How does a small protein get a grip on a surface that is largely greasy, dotted with charges, and spread across several helices and loops? That was the problem posed by this site on phospholipase A2, an enzyme that hydrolyses phospholipids. Exposed aromatic rings and leucines lay beside arginines, so a partner had to cover hydrocarbon without stranding charged groups away from water.

The target had this sequence: MTRLVGAAAEARPERTLEMKGLLTLAWFLACRSLLELRVMIEKVTRKPALMSYGFYGCYCGWGGQGTPKDGTDWCCWMHDHCYAQLEKKGCNVLTQVYRYRVAWGLVTCERGSLCQMQLCACDQHFVYCLKRNKRSYNPRYQYFPNFLCT

The starting design was this 93-residue minibinder: GYLFLFFIDDEEFKKMFKDMMKTIKKLLKEVVYSNDEKTKKKLKKREKKIKKAKEIWKKVGGDNKKFLEELAKLPDDDGLFAGAGRMLKALDQ

In silico complex, binder last:
């Protein structure tokens, strides 16, 4: 919670709405790394990230098992592996913020700490992989139950 | 999965719910041909969890943090909302 919350006026409905607005903003700011990946996916693939890749196949999402269903699922497997390697190095892949640009379908990671550069690279390689595999994207795998993954 | 749970609005949630239910019902129809009672039971349990997630979404009024908090309380036996608790812990700094 930011110190801005402590400065908020008390005891009015309009002030209560302002407090909820500040808490919402603080929550979004704390989650910026995940928003940055979502935006990168959407800019590069032109697909809604949440709906398209949030539950896809056996590896797009939380943890996974079994053989990846297709090329898109392989992208997610490789991305999971990339994050696991960064976690071994002490990077916090869920909270580390980095800066990047997208122009003409190209992602350029801006200079930063080792964790920032490597996390951005994981996400960069991931979204390029997703783009390469768009033609084979299969809606039957969009919400695939993980327990069916063998 | 945790990517979408973090920044989902009401319209996105409703569409996600409809599509998840369509998928689970399709899979339930397909399992009839395989006569696989274990898979059928797991699919029905997952259907229940999807319906529970809708109830939670309505209860929390679209608050994404509260949504994740409630999802983390659900049994993590089929992976559907796996990692919700881990994401919350990471985001609390």
């Amino acid at each position: 919670m930011t110190r801005l919350v402590g400065a908020a006026a008390e005891a009015r409905p309009e002030r209560t709405l302002e407090m909820k607005g500040l808490l919402t903003l603080a929550w979004f700011l704390a989650c910026r790394s995940l928003l940055e990946l979502r935006v990168m996916i959407e800019k590069v693939t032109r697909k809604p990230a949440l709906m398209s890749y949030g539950f896809y196949g056996c590896y797009c999402g939380w943890g996974g098992q079994g053989t990846p269903k297709d090329g898109t699922d392989w992208c997610c497997w490789m991305h999971d592996h990339c994050y696991a390697q960064l976690e071994k190095k002490g990077c916090n892949v869920l909270t580390q913020v980095y800066r990047y640009r997208v122009a003409w379908g190209l992602v350029t990671c801006e200079r930063g700490s080792l964790c920032q550069m490597q996390l951005c690279a994981c996400d960069q390689h991931f979204v390029y992989c997703l783009k390469r595999n768009k033609r084979s994207y299969n809606p039957r795998y969009q919400y695939f139950p993980n327990f069916l993954c063998t | 999965g945790y990517l979408f749970l973090f920044f989902i609005d009401d319209e996105e949630f409703k569409k996600m719910f409809k599509d998840m239910m369509k998928t689970i019902k399709k899979l339930l129809k397909e399992v009839v041909y395989s006569n696989d009672e274990k898979t059928k039971k797991k699919l029905k349990k997952r259907e229940k969890k999807i319906k529970k997630a809708k109830e939670i979404w309505k209860k929390v009024g679209g608050d994404n943090k509260k949504f994740l908090e409630e999802l983390a309380k659900l049994p993590d036996d089929d992976g559907l909302f796996a990692g919700a608790g881990r994401m919350l812990k990471a985001l609390d700094q």

All structures and binding effects here were computed, not measured, and may be mistaken.

In the starting model, the binder's N-terminal loop lay across target W27, L34, L50 and W62. Its first helix ran past target M51, F55 and Y143, its second met target F147, and its fourth reached target L34 and L94. Each mutant was made from the best design so far, which I call the reference, and compared with it.

The first mutation, V31->A, shortened a residue in the binder's first helix that had no stable contact with the target. The mutant was predicted to associate more readily than the reference. Alanine made no stable contact either, and binder E12 came away from target M51, so the contacts did not explain the gain. A31 was carried forward.

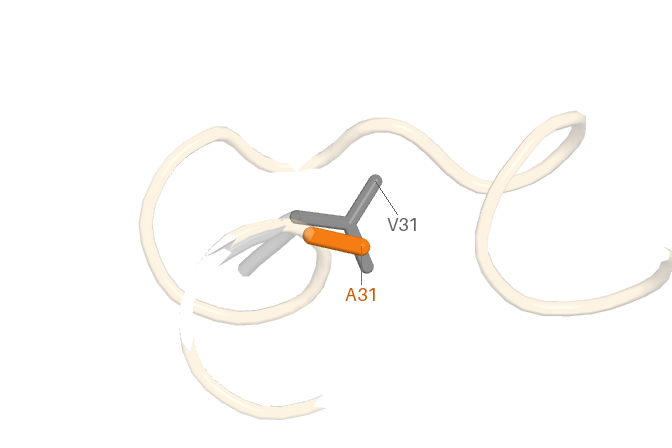
V31->A, with the old side chain gray and the new one orange; target residues, blue in close-ups, were too distant to be drawn here. Only one of the repeated predictions is pictured each time, with dashes for its possible hydrogen bonds; the description keeps to bonds found in a majority of the models.

L5->H + K42->W changed a binder loop leucine that rested on target L50 and a second-helix lysine that lay against target F147. The prediction was a much worse binder. H5 turned to target W62, W42 stayed on F147, and the first helix lost contacts with target M51 and Y143. Giving up the leucine's hydrophobic contact was a plausible cost, though the bulky tryptophan could have contributed.

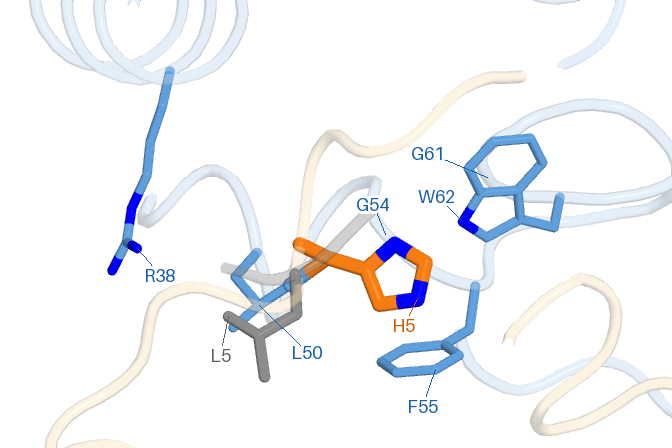
L5->H, with target R38, L50, F55 and W62.

In Y2->I + A82->I, both original residues sat in binder loops against target W62, and the tyrosine also touched target Y83. My guess, from the modelling, was that the pair greatly weakened binding. The mutant could not be placed reliably on the target, leaving no new contacts to read. Branched isoleucine may have been a poor substitute for a flat ring, a small methyl group, or both.

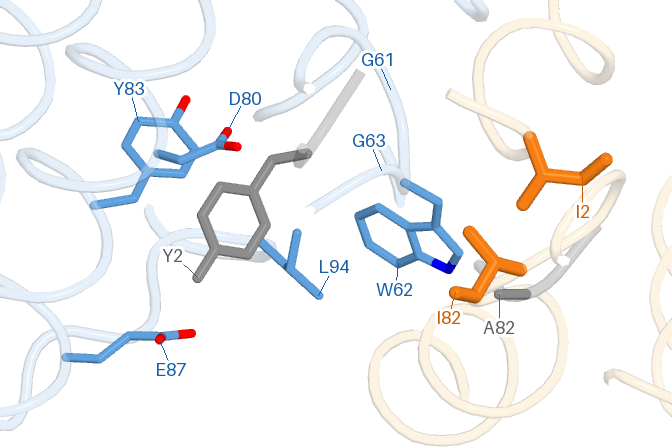
Y2->I + A82->I laid onto the reference pose, near target W62, Y83 and L94.

L43->E + G83->L replaced a second-helix leucine that met target F147 and a loop glycine that grazed target W62. The calculations suggested that this could render the binder far less potent. No trustworthy arrangement of the complex emerged. A carboxylate is costly to bury against a phenyl ring, and leucine needs room that glycine does not, so either change might have been responsible.

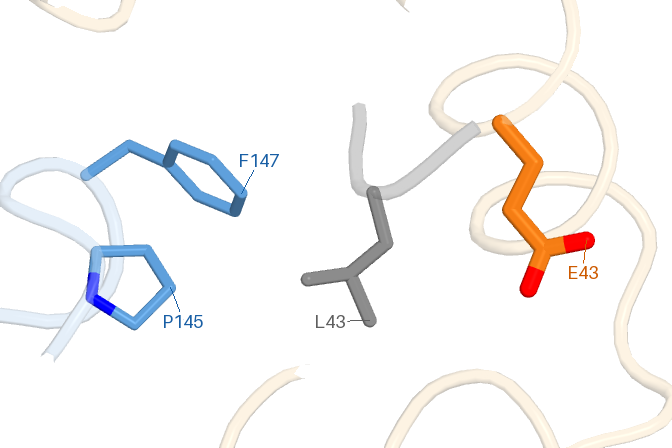
L43->E superimposed on the reference pose, beside target P145 and F147.

R86->E reversed a charge in the binder's fourth helix, where arginine leaned on target W62 and formed a salt bridge with target E87. With this mutation included, the binder was expected to track the reference closely. Glutamate kept the W62 contact without the bridge, while binder G1 gained a backbone hydrogen bond to W62 and binder Y2 reached target V93. Perhaps the bridge was worth little, or these gains offset its loss. Arginine stayed.

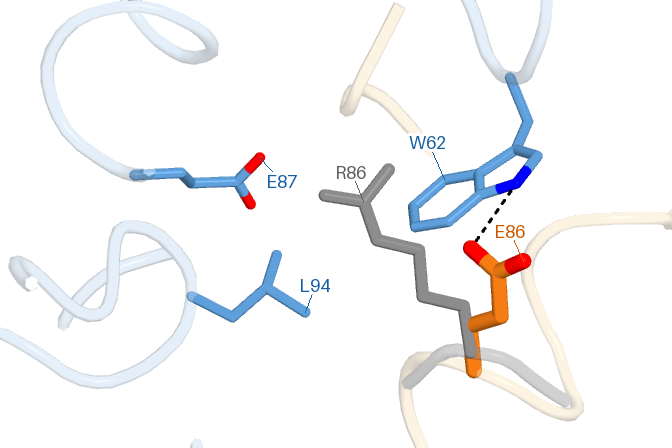
R86->E, with target W62, E87 and L94.

L43->I + G83->D returned to the binder leucine on target F147 and the glycine at the edge of target W62. Set against the reference, its computed binding was far inferior, and its position on the target was uncertain. Since isoleucine preserved the hydrophobic character, I suspected the loss of glycine, which both mutants at these positions shared. But isoleucine also suits helices less well than leucine, and neither change was tested alone.

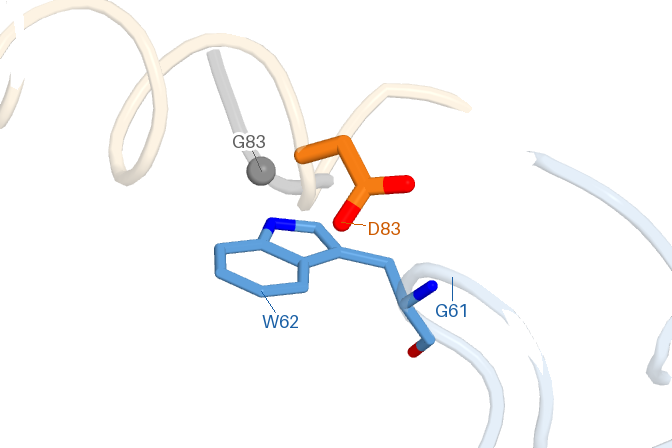
G83->D laid onto the reference pose, near target G61 and W62.

L5->F + N64->L altered the loop leucine on target L50 and a third-helix asparagine that just brushed target W27. This mutant was predicted to associate less readily. F5 found no lasting partner, L64 still only brushed W27, and binder F7 and A82 lost their respective contacts with target F28 and W62. The added hydrophobic surface apparently bought no packing, although the cost could not be assigned to one mutation.

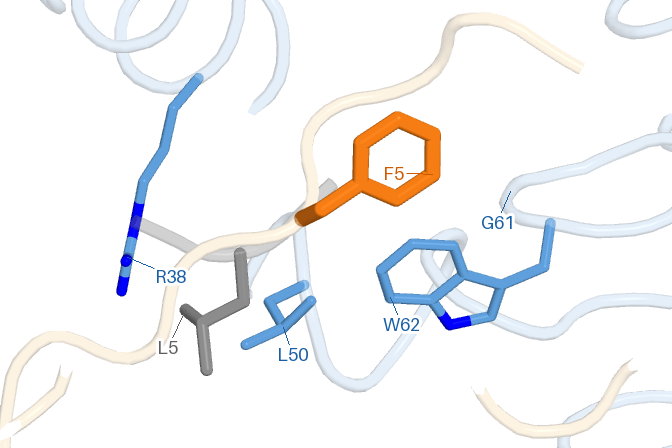
L5->F, with target R38, L50, G61 and W62.

F7->E put an acid in the binder's N-terminal loop, where phenylalanine had nestled against target F28, C31 and L35 and made a backbone hydrogen bond to target R38. The result was a worse binder in the model. Glutamate kept only L35, the binder shifted, and its F6 and L80 left target L34 and F55, respectively. A charged side chain probably could not replace the ring on this nonpolar patch.

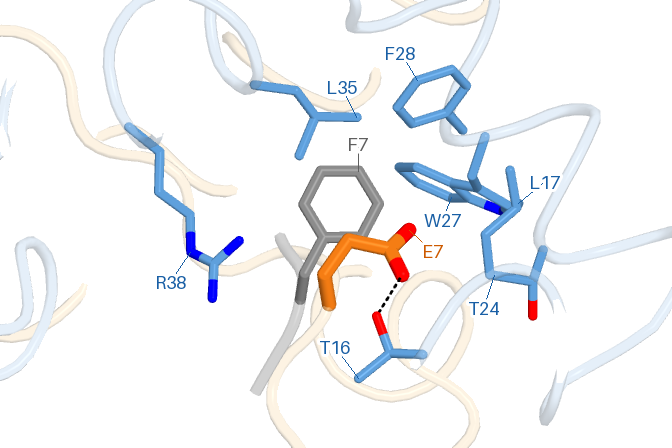
F7->E, with target W27, F28, L35 and R38.

L27->F + M87->Q changed a first-helix leucine touching target P145 and L148, and a fourth-helix methionine touching target L34. My reading of the prediction was that the pair strengthened binding. F27 kept both partners and added target R140 and F144, while Q87 moved to target W62. The binder's N-terminal loop also rearranged, giving up some hydrophobic contacts as G1 and L3 gained backbone hydrogen bonds to target H79 and W62. The broader ring, the resettled loop, or both may have helped. The two mutations entered the reference together.

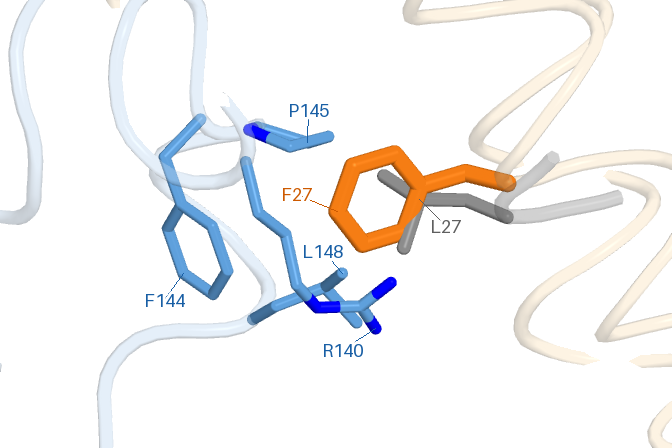
L27->F, with target R140, F144, P145 and L148.

Y2->H + E12->M replaced the loop tyrosine lying among target W62, Y83 and L94, and a first-helix glutamate paired with target R38. The model suggested that this might leave the binder about equally potent. Histidine kept the tyrosine's partners, consistent with another flat ring serving there. Methionine traded the salt bridge for contact with target M51, and binder F7 regained its backbone hydrogen bond to R38, possibly in compensation. Neither mutation was kept.

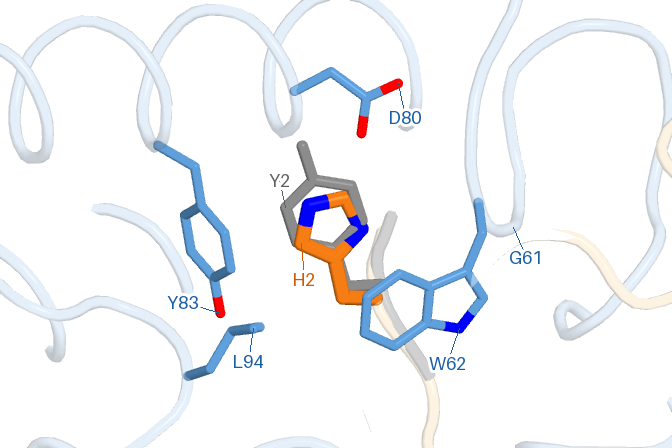
Y2->H, with target W62, D80, Y83 and L94.

M16->V shortened a first-helix side chain that spanned target M51, F55 and Y143. With valine in place, the binder was expected to keep pace with the reference. V16 held M51 and Y143 but no longer reached F55, and binder R46 picked up target F147. The lost contact may have been dispensable because binder M20 and L80 also covered F55. The reference did not change.

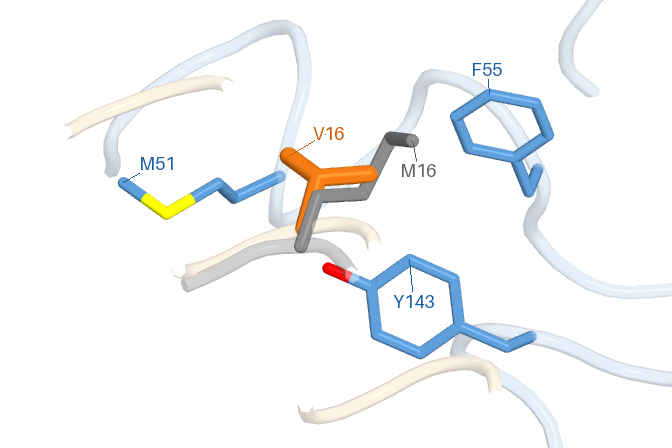
M16->V, with target M51, F55 and Y143.

R46->A cut back a second-helix arginine that rested on target P145. Compared with the reference, its predicted binding was inferior. Alanine only skimmed target F147, and the binder shifted, losing hydrogen bonds from its G1 to target G61 and H79 despite some new packing elsewhere. I inferred that the long arginine side chain had helped to seat the binder, with consequences across the interface.

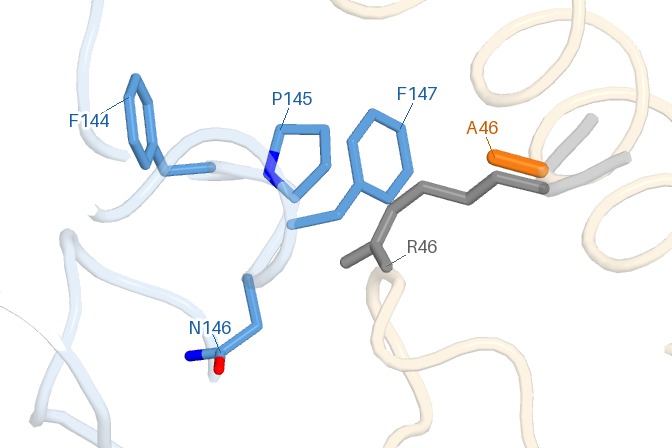
R46->A, with target F144, P145, N146 and F147.

L43->F + Q87->M enlarged the binder leucine that now touched target P145 and F147, and restored methionine where glutamine met target W62. The mutant was predicted to associate far less readily. F43 added target L148 and M87 reached target L34 and L94, but binder G1, Y2 and L3 lost their respective contacts with target G61, W62 and R38. Local gains seemed to come at the expense of the N-terminal loop, and either mutation could have caused that.

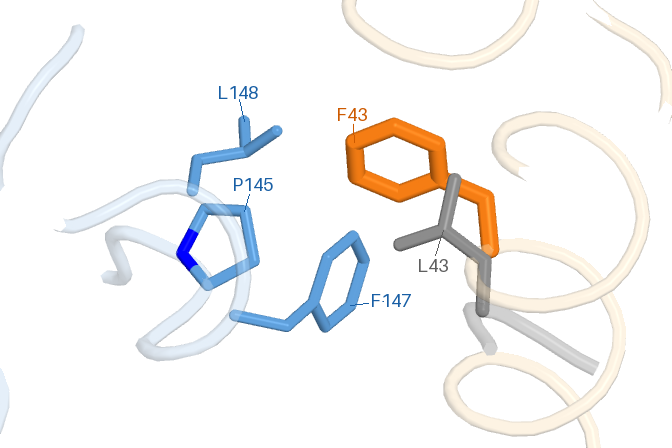
L43->F, with target P145, F147 and L148.

L3->F changed a binder loop leucine tucked among target L37, R38, I41, A49, Y53 and G54, with its backbone hydrogen-bonded to target W62. The computed result was essentially no change in binding. Yet phenylalanine left that pocket and lay against only target G61, while binder Y2 gained a backbone hydrogen bond to the same glycine. The contacts did not explain why so much packing could be lost so cheaply. Leucine was retained.

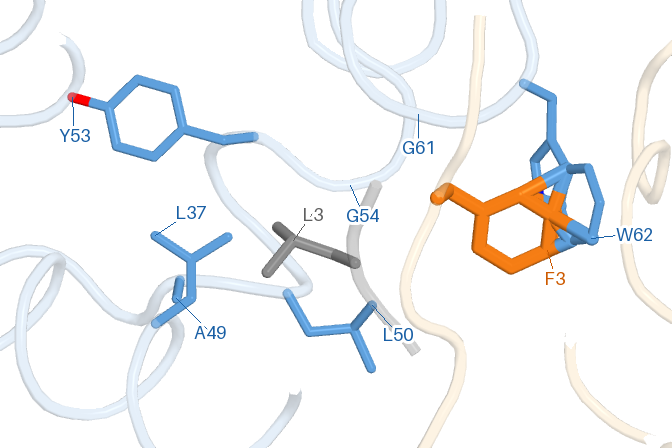
L3->F, with target L37, A49, Y53, G61 and W62.

N64->I replaced the third-helix asparagine at the fringe of target T24 and W27. Going by the prediction, my guess was that it weakened binding. Isoleucine did settle against W27, but binder G1, Y2 and L3 lost contacts with target H79, L94 and R38, respectively. Together with the earlier mutant carrying leucine here, this suggested that a hydrophobic side chain suited the position less well than asparagine.

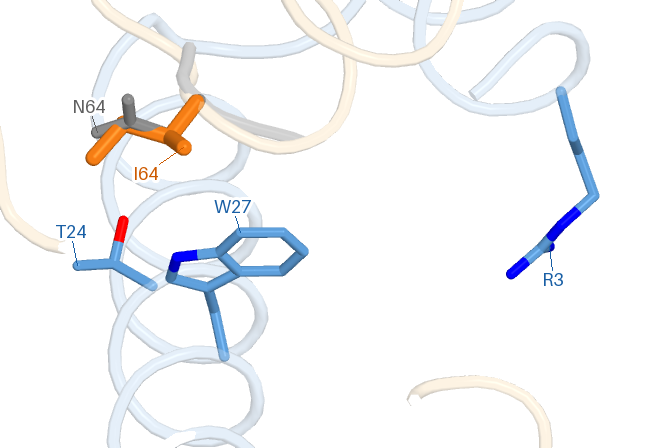
N64->I, with target R3, T24 and W27.

K42->M removed the charge from the second-helix residue lying along target F147. In the model, this appeared to leave the binder about as potent as the reference. Methionine preserved that contact, although binder Y2 slipped off target L94. The lysine had probably been using its hydrocarbon stem, which methionine could mimic. The mutation was not adopted.

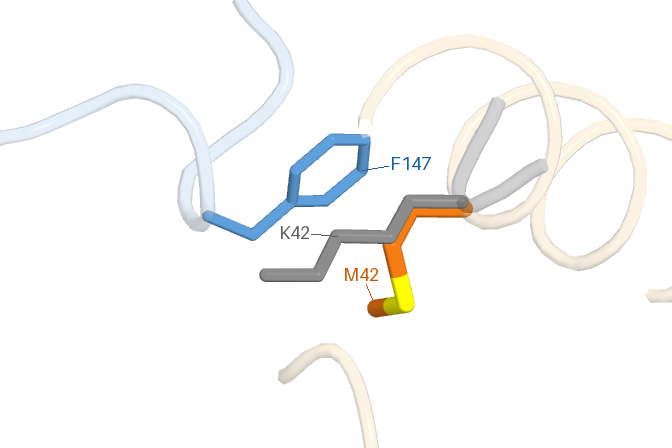
K42->M, beside target F147.

K26->Y + K42->R changed a first-helix lysine close to the like charge of target R140, along with the lysine on target F147. With both included, the binder was expected to underperform the reference. Y26 lay against R140 and R42 kept F147, but binder F27 lost its own contact with R140. Relieving the apparent repulsion may have cost a neighbour its packing, though the arginine's effect was not isolated.

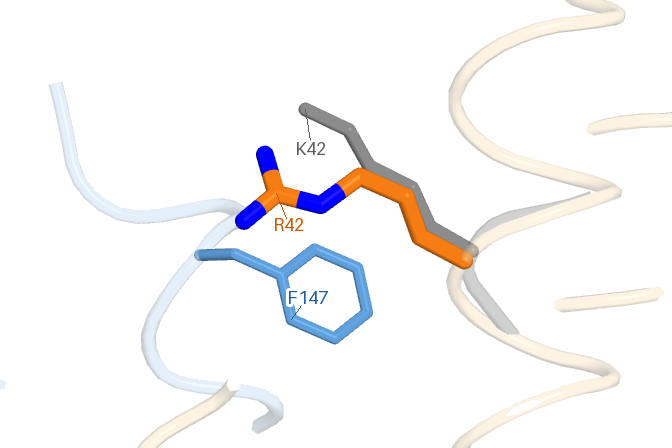
K42->R, beside target F147.

The best design overall therefore carried L27->F + V31->A + M87->Q, and it was predicted to bind far better than the starting design.

Its sequence was: GYLFLFFIDDEEFKKMFKDMMKTIKKFLKEAVYSNDEKTKKKLKKREKKIKKAKEIWKKVGGDNKKFLEELAKLPDDDGLFAGAGRQLKALDQ

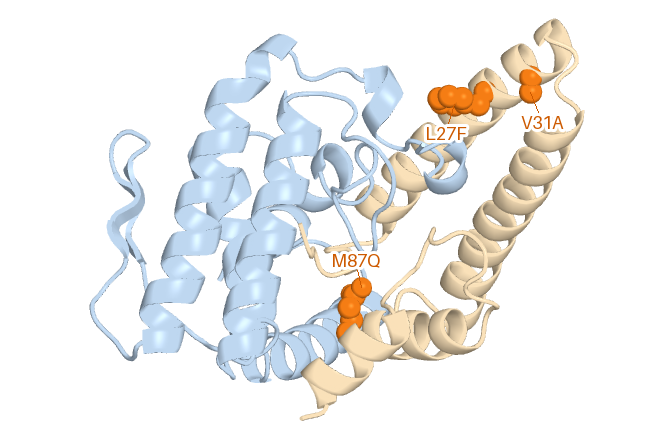
The whole final complex, with the target pale blue, the binder pale orange, and the side chains from L27->F + V31->A + M87->Q as orange spheres.

So what did this target want? The predictions favored a broad, mostly hydrophobic grip. In one region, the binder's N-terminal loop combined backbone hydrogen bonds from G1 and L3 with a flat ring at position 2 against target W62 and Y83, leucine at 5 on target L50, and a nonpolar ring at 7. In the middle, binder M16 and M20 covered target F55 and Y143, with valine tolerated at 16. Around target P145 and F147, the favored binder offered phenylalanine at 27, leucine at 43, arginine at 46, and a long, flexible side chain, charged or not, at 42. The evidence for F27 came only jointly with glutamine at 87, beside target W62, while alanine at 31 helped without any stable target contact.

The predictions argued against an acid at binder position 7, truncation at 46 and a hydrophobic residue at 64. They also discouraged replacing binder L5, L43 or G83, or putting isoleucine at 2 and 82, though only on the evidence of paired mutations. The salt bridges from binder E12 and R86 appeared negotiable. Above all, extra contact at one side chain did not guarantee better predicted binding, and several mutants that gained it locally loosened the N-terminal loop elsewhere.